Editing a nanobody against PilH

The target was the twitching motility two-component system response regulator PilH, from Pseudomonadota.

Target sequence: MSKKILVVDDDPVQQQHISNLLSSVDAELILAANGQQGVTKALEELPDLILMDVVMPEVDGFAACRQITSMAETRNIPVVIVSSKNQEADKVWAQLQGAKAMIAKPFADQELLARVNEFL

Starting nanobody, numbered sequentially along the chain: QVQLVESGGGLVQAGGSLRLSCAASGIILSLFSMAWYRQDPGKQRALVARIMTEDYIYYDDSVKGRFTISRDNAKNTVHLQMNSLKPEDTAVYYCNALDVDTGEEYWGQGTQVTVSS

Co-folded model of the target and the binder:
Amino acid sequence: MSKKILVVDDDPVQQQHISNLLSSVDAELILAANGQQGVTKALEELPDLILMDVVMPEVDGFAACRQITSMAETRNIPVVIVSSKNQEADKVWAQLQGAKAMIAKPFADQELLARVNEFL
Amino acid sequence: QVQLVESGGGLVQAGGSLRLSCAASGIILSLFSMAWYRQDPGKQRALVARIMTEDYIYYDDSVKGRFTISRDNAKNTVHLQMNSLKPEDTAVYYCNALDVDTGEEYWGQGTQVTVSS
Repeated sequence: MSKKILVVDDDPVQQQHISNLLSSVDAELILAANGQQGVTKALEELPDLILMDVVMPEVDGFAACRQITSMAETRNIPVVIVSSKNQEADKVWAQLQGAKAMIAKPFADQELLARVNEFL
Repeated sequence: QVQLVESGGGLVQAGGSLRLSCAASGIILSLFSMAWYRQDPGKQRALVARIMTEDYIYYDDSVKGRFTISRDNAKNTVHLQMNSLKPEDTAVYYCNALDVDTGEEYWGQGTQVTVSS
């Protein structure tokens, strides 16, 4: 079975864009529409990578990341934050929540693919 | 000092029910992600059910539809209602509290559940 990528994003347009982009990656995509679904599906599916979109005013994306990276079952799954919040303080906050990286929105397609290939 | 004390285990025939309780002290239950784990002899503890700080719930596939986790924040207790029990549900069950802000976990001493054929 190929690798699994969990994509957590509450914007269906962005979800579809990421899904289309990742169609070139040999991985099964699992979709979640909010942080709560993200945590649940991380436990259910044990994906190889999580892309966690933090949309405004979505504070739960960082909280979901912290839960995932704290639980023994999922703490080793790399989480990459995707966020329109791109100041240095936001990158530090993402790291403190256990994220492996942060991708600023808007992102180039190649930037997303490079991060996926780095952590997958 | 954080303490988790499980109760409600015991011997029951297959098809029967048990209700496990976990009394917590030294924490505010609503601020913690709470779970029940099981341990078979010689194996690592395995997650059975989790009720998260926002009351979202995860169940292991083997117990979906049979077990129900709930919390009573006023009484600082977590429960696991175990219905339609099978012999393979036999294990020591542990209450677990996870502080999602720090990553610290707290464990109870466990309660034995034995399901006879």

All structures and effects on binding were computed predictions, not measurements.

Round 1 made the edit D101Y in the binder's CDR3, and the design ranked far worse. The aspartate had only grazed target R66, yet with tyrosine the complex could not be modelled confidently. Losing a negative charge near that arginine may have mattered. The starting sequence remained the working design.

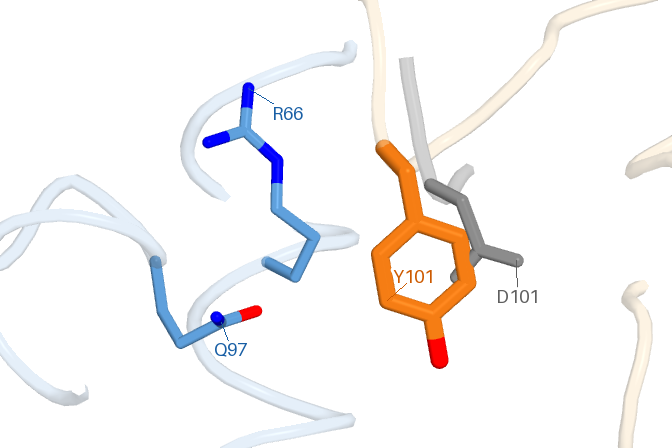
Binder edit D101Y near target R66 and Q97, with the old side chain gray, the new one orange and target residues blue. Dashes in these pictures mark polar contacts in a single prediction; the description keeps to bonds found in a majority of the models.

Round 2 combined T53K and Y58F in CDR2 with L98A in CDR3, and predicted binding was much weaker. Binder T53 had brushed target Q67, Y58 had rested on target L43, and L98 had covered target S70 and M71. The variant had no reliable placement. Added charge, a lost hydroxyl or reduced hydrophobic surface could each have contributed.

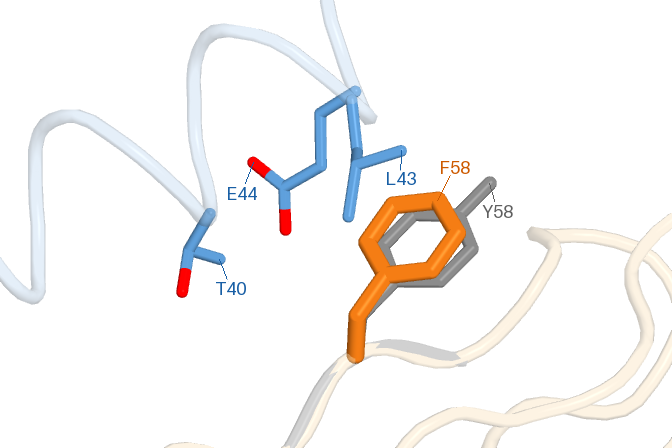
Y58F overlaid on the earlier pose, with target T40, L43 and E44.

Round 3 tried D101L, which was expected to hurt greatly. The light contact with target R66 gave way to an uncertain binding arrangement. Leucine and tyrosine differ in shape but both lack charge, which suggested that the carboxylate was useful here.

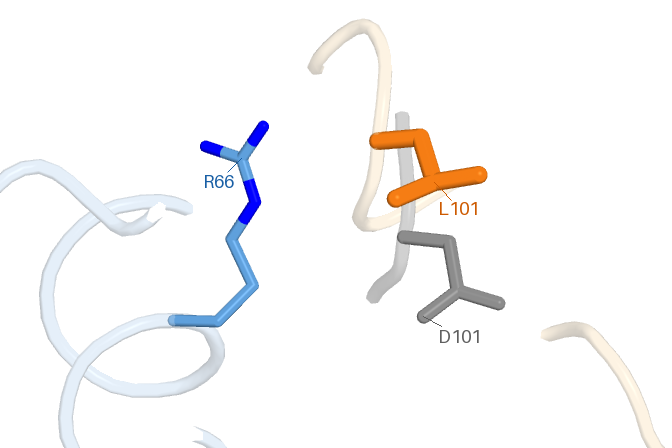
D101L beside target R66.

In round 4, R50H and E54Y in CDR2 came with V100P in CDR3 and ranked far worse. Binder R50 had lain against target M71, E54 had no consistent partner, and the V100 backbone had hydrogen-bonded to target R66. Proline restricts the backbone and might have disturbed that bond, but no dependable complex emerged and the edits could not be separated.

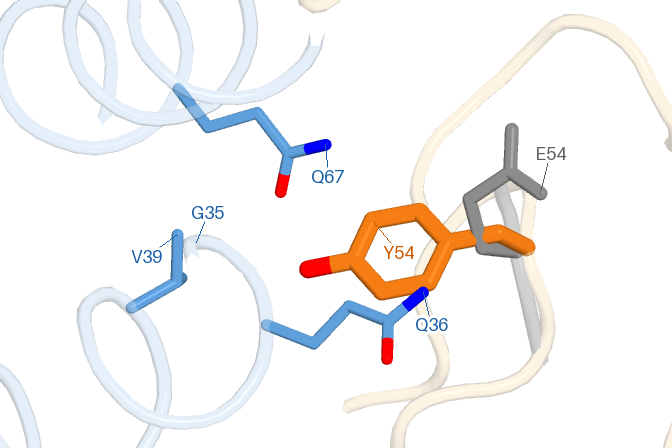
E54Y overlaid on the earlier pose, with target G35, Q36, V39 and Q67.

Round 5 tested R50D alone, and predicted binding weakened sharply. Arginine's long side chain had reached target M71, whereas the aspartate variant could not be placed with confidence. A short acid is probably a poor cover for methionine.

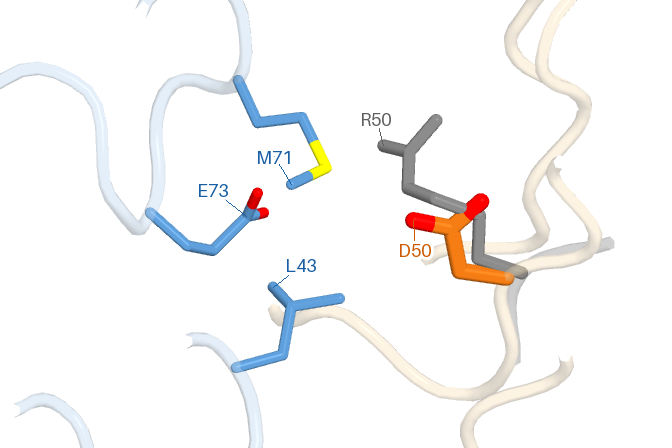
R50D overlaid on the earlier pose, with target L43, M71 and E73.

Round 6 introduced T102W in CDR3, and the variant ranked far worse. The threonine had made no lasting contact, and tryptophan left the docking uncertain. The contacts did not explain this loss.

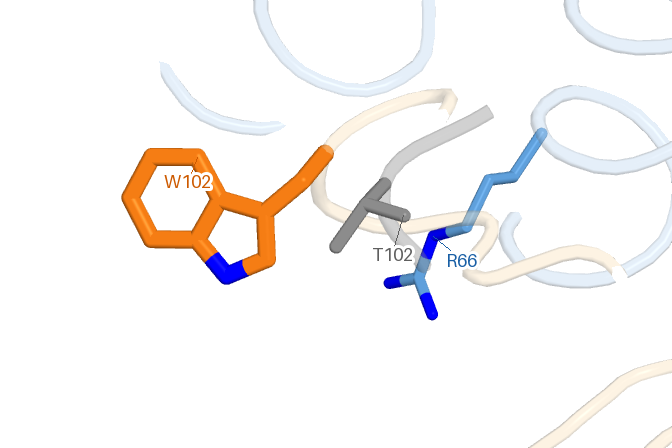
T102W with target R66.

With Y58Q in round 7, predicted binding was much weaker. The tyrosine ring had leaned on target L43, and the glutamine variant gave no trustworthy complex. A flexible polar amide probably could not replace a broad ring against leucine.

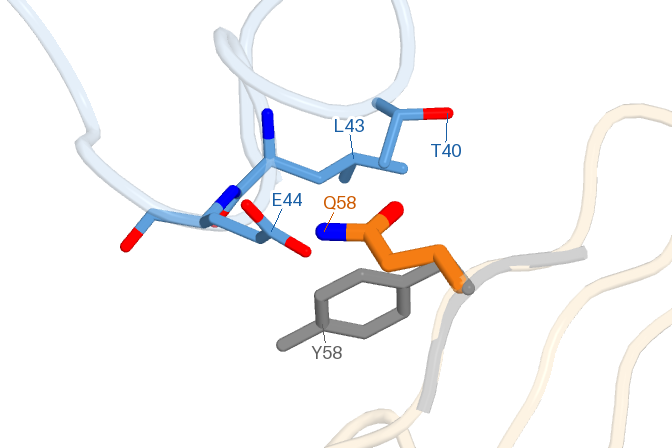
Y58Q overlaid on the earlier pose, with target T40, L43 and E44.

Round 8 brought together L31D in CDR1, M52S in CDR2 and V100F in CDR3, a set expected to hurt badly. Binder L31 had no regular contact, M52 had sat against target V39, and V100 had made its backbone bond to target R66. The new arrangement was uncertain. Serine removed hydrophobic reach, phenylalanine added bulk and aspartate added charge, but none could be blamed individually.

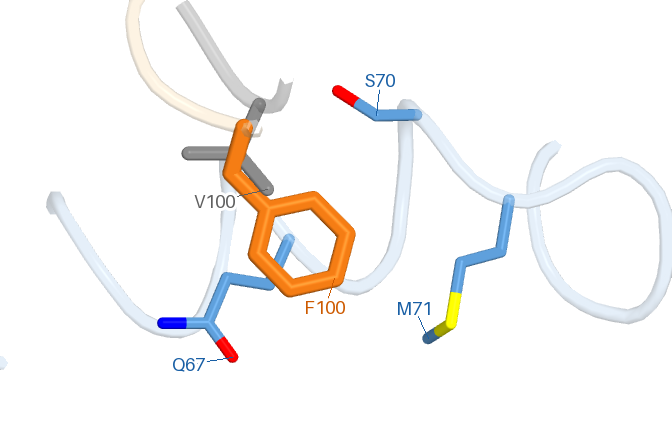
V100F with target Q67, S70 and M71.

Round 9 made the edit G103R in CDR3, and the design ranked far better. Glycine had only skimmed target S70. Arginine hydrogen-bonded to the backbone of target T69 and lay against target S70 and R75, where a helix gives way to a loop. Its length and hydrogen-bond donors probably suited this spot, since helix ends often expose backbone carbonyls. G103R entered the working design.

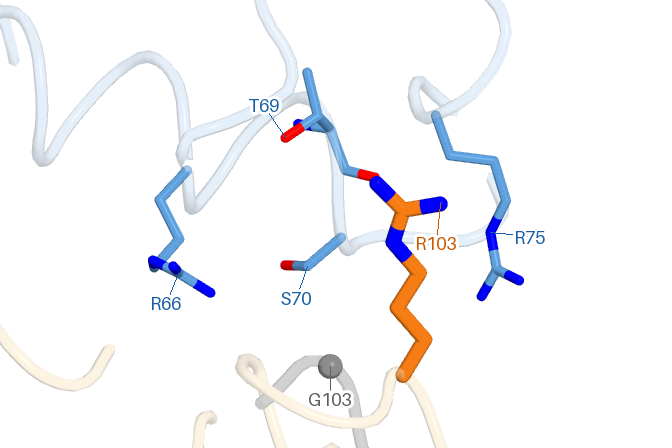
G103R with target R66, T69, S70 and R75.

Round 10 added L98K, and predicted binding fell far below that of the new working design. Leucine had nestled against target S70 and M71, while lysine yielded no reliable complex. The likely cost was putting a charge where a nonpolar side chain had covered methionine.

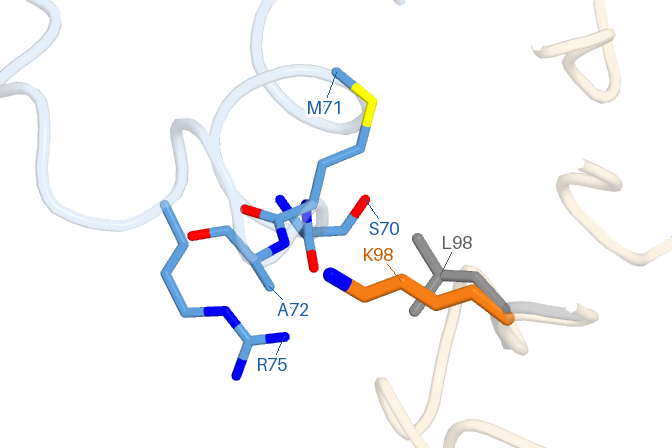
L98K overlaid on the earlier pose, with target S70, M71, A72 and R75.

Round 11 combined T53I, E54G and Y56T in CDR2, and the result ranked better. In the working design, binder T53 and E54 had both hydrogen-bonded to target Q67, E54 had also touched target A63, and Y56 had spread over target G35, Q36, V39 and A64. Afterward, I53 only grazed target Q67, G54 had no steady partner, and T56 kept just target Q36.

These losses did not explain the gain. Elsewhere, binder D61 no longer sat close to target E44, so relief of repulsion between the acids may have helped. No single edit could be credited, and all three were carried forward.

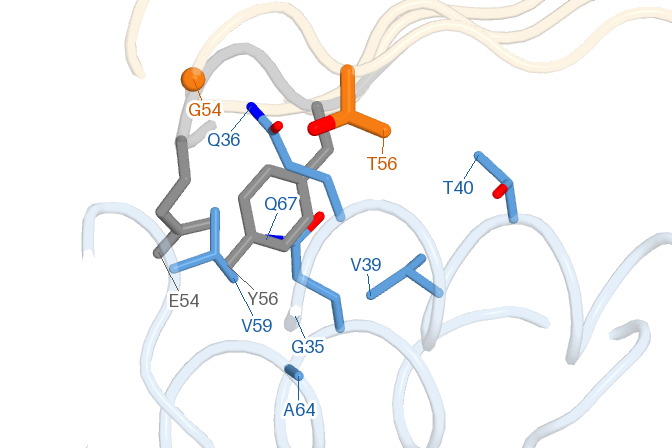
Y56T and E54G with target G35, Q36, V39, A64 and Q67.

Round 12 retried Y58Q in this new background, where it ranked far worse. Tyrosine had been resting on target L43 and E44, and glutamine again left the binder's placement in doubt. The apparent need for the ring had survived the changes around it.

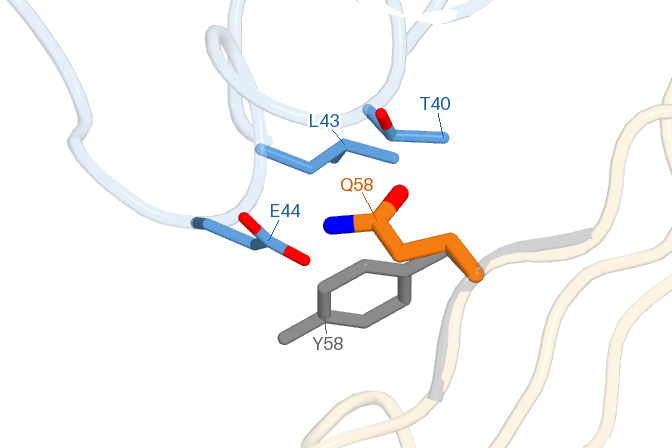
Y58Q laid onto the earlier pose beside target T40, L43 and E44.

Round 13 tested T56I, and predicted binding was stronger. Threonine had met only target Q36, whereas isoleucine also reached target V39 and V59. Both side chains branch near the backbone, but isoleucine is longer and nonpolar, which probably suited the valines. Binder M52 also gained contact with target L43 and M71, and the backbone of binder I53 hydrogen-bonded to target Q67. The working design kept T56I.

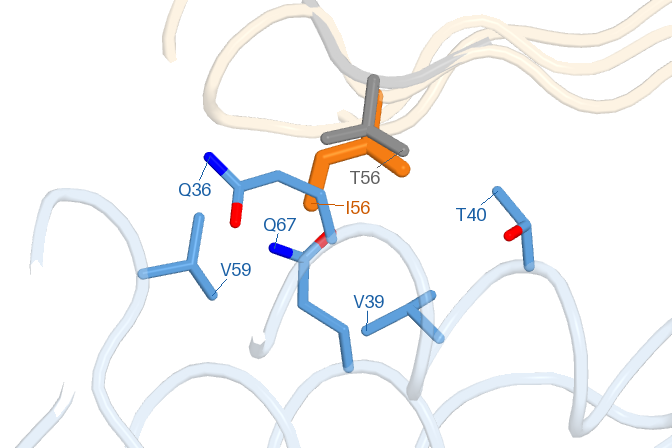
T56I with target Q36, V39, T40, V59 and Q67.

Round 14 restored the original residue with I56Y, which was expected to hurt substantially. Tyrosine retained target Q36 and V59 but lost target V39, and a new salt bridge between binder R50 and target E73 did not compensate. In this version of CDR2, isoleucine seemed to fit the valines better than either the smaller threonine or the larger ring, although tyrosine had reached target V39 before the loop was edited.

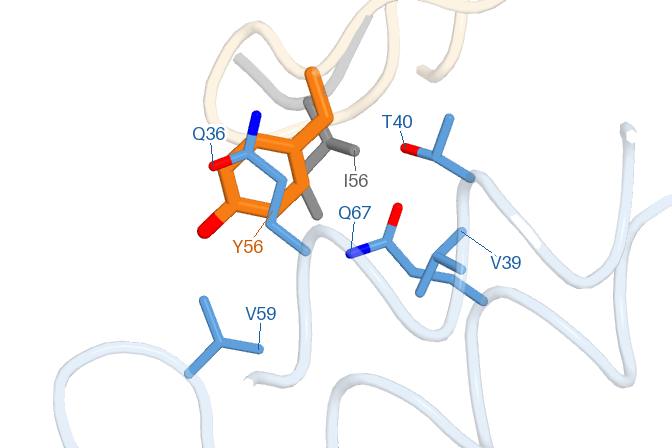
I56Y with target Q36, V39, T40, V59 and Q67.

In round 15, R50I ranked far worse. Arginine had pressed against target M71, but isoleucine made only glancing contact with it and with target L43. Binder I56 also lost target V39. New hydrogen bonds to target S70, from binder R103 and the V100 backbone, did not rescue the design. Hydrophobic character alone appeared insufficient at position 50.

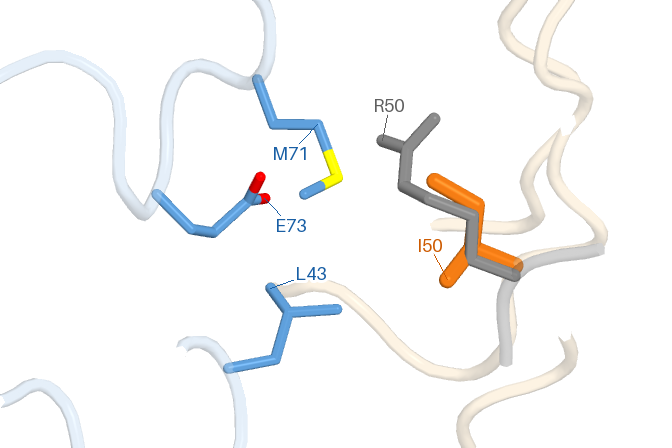
R50I with target L43, M71 and E73.

Round 16 tried R50Y, and predicted binding was much weaker. Tyrosine preserved the contact with target M71, but its neighbors shifted. Binder M52 traded target L43 for target Q67, and I53 lost its backbone bond to that glutamine. Hydrogen bonds appeared from binder S33 to target Q67 and from the V100 backbone to target R66. Since acidic, branched and aromatic replacements all ranked worse, arginine's combination of length, flexibility and charge may have been what mattered.

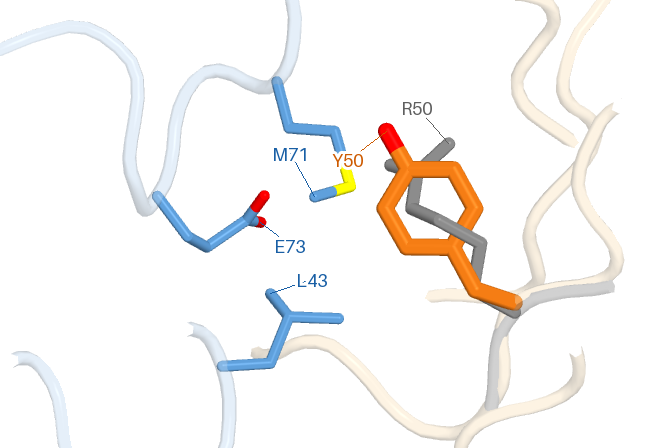
R50Y with target L43, M71 and E73.

The edit in round 17, M52Y, was expected to hurt severely. Methionine had fitted among target V39, L43 and M71, and no confident complex was found with tyrosine. A flexible side chain could probably follow this hydrophobic patch in a way that a rigid ring could not.

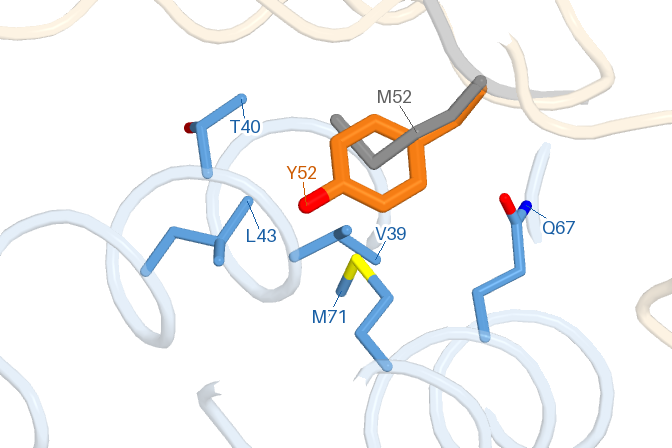
M52Y overlaid on the earlier pose, with target V39, L43, Q67 and M71.

Round 18 made the edit Y58R, which ranked far worse. Tyrosine's contact with target L43 and E44 gave way to an unreliable placement. Arginine might in principle have paired with the glutamate, but this result, like those for glutamine, suggested that a ring against the leucine mattered more.

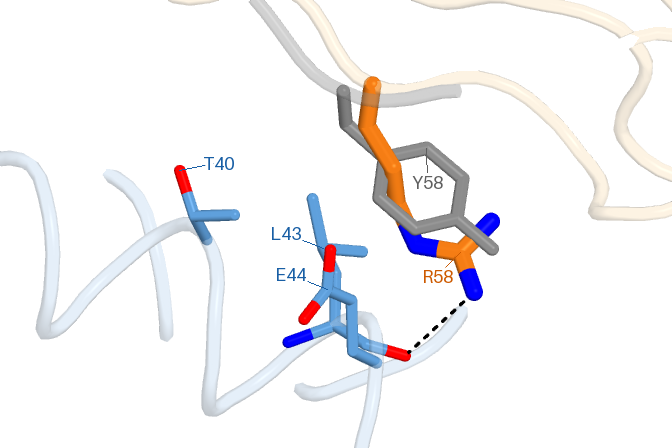
Y58R overlaid on the earlier pose, with target T40, L43 and E44.

The best design overall was the working design from round 13, carrying T53I, E54G, Y56I and G103R relative to the start. It ranked far better than the starting nanobody, and its interface was predicted with confidence.

Final sequence: QVQLVESGGGLVQAGGSLRLSCAASGIILSLFSMAWYRQDPGKQRALVARIMIGDIIYYDDSVKGRFTISRDNAKNTVHLQMNSLKPEDTAVYYCNALDVDTREEYWGQGTQVTVSS

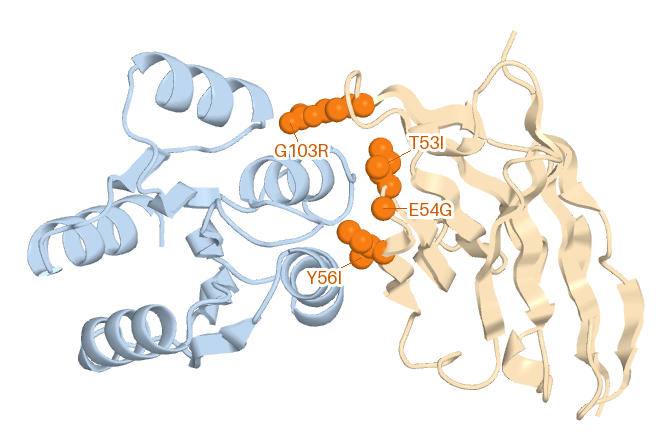
The final complex, with the target pale blue, the binder pale orange and side chains that differ from the start as orange spheres.

The predictions favored a binder that covered target V39, L43, V59 and M71 with closely fitting side chains. These were a flexible methionine at binder position 52, a branched nonpolar isoleucine at 56, tyrosine at 58, leucine at 98 and a long arginine at 50. The clearest gain came from arginine at 103, which reached the backbone of target T69 despite lying near the positive charge of target R75.

Polar contacts surrounded this patch in the final model. The binder's I53 backbone bonded to target Q67, and D101 formed a salt bridge with target R66, while V100 rested on target R66 and S70. From the framework, which was never edited, Y37 hydrogen-bonded to target E73, L47 lay against that same glutamate, and K64 paired with target E44.

The predictions disfavored replacing binder R50, putting tyrosine at 52 or, in the edited loop, at 56, and exchanging the ring at 58 for a flexible polar side chain. They also argued against lysine at 98, loss of the acid at 101 and tryptophan at 102. Extra hydrogen bonds or salt bridges did not make up for a poorer fit over the hydrophobic patch.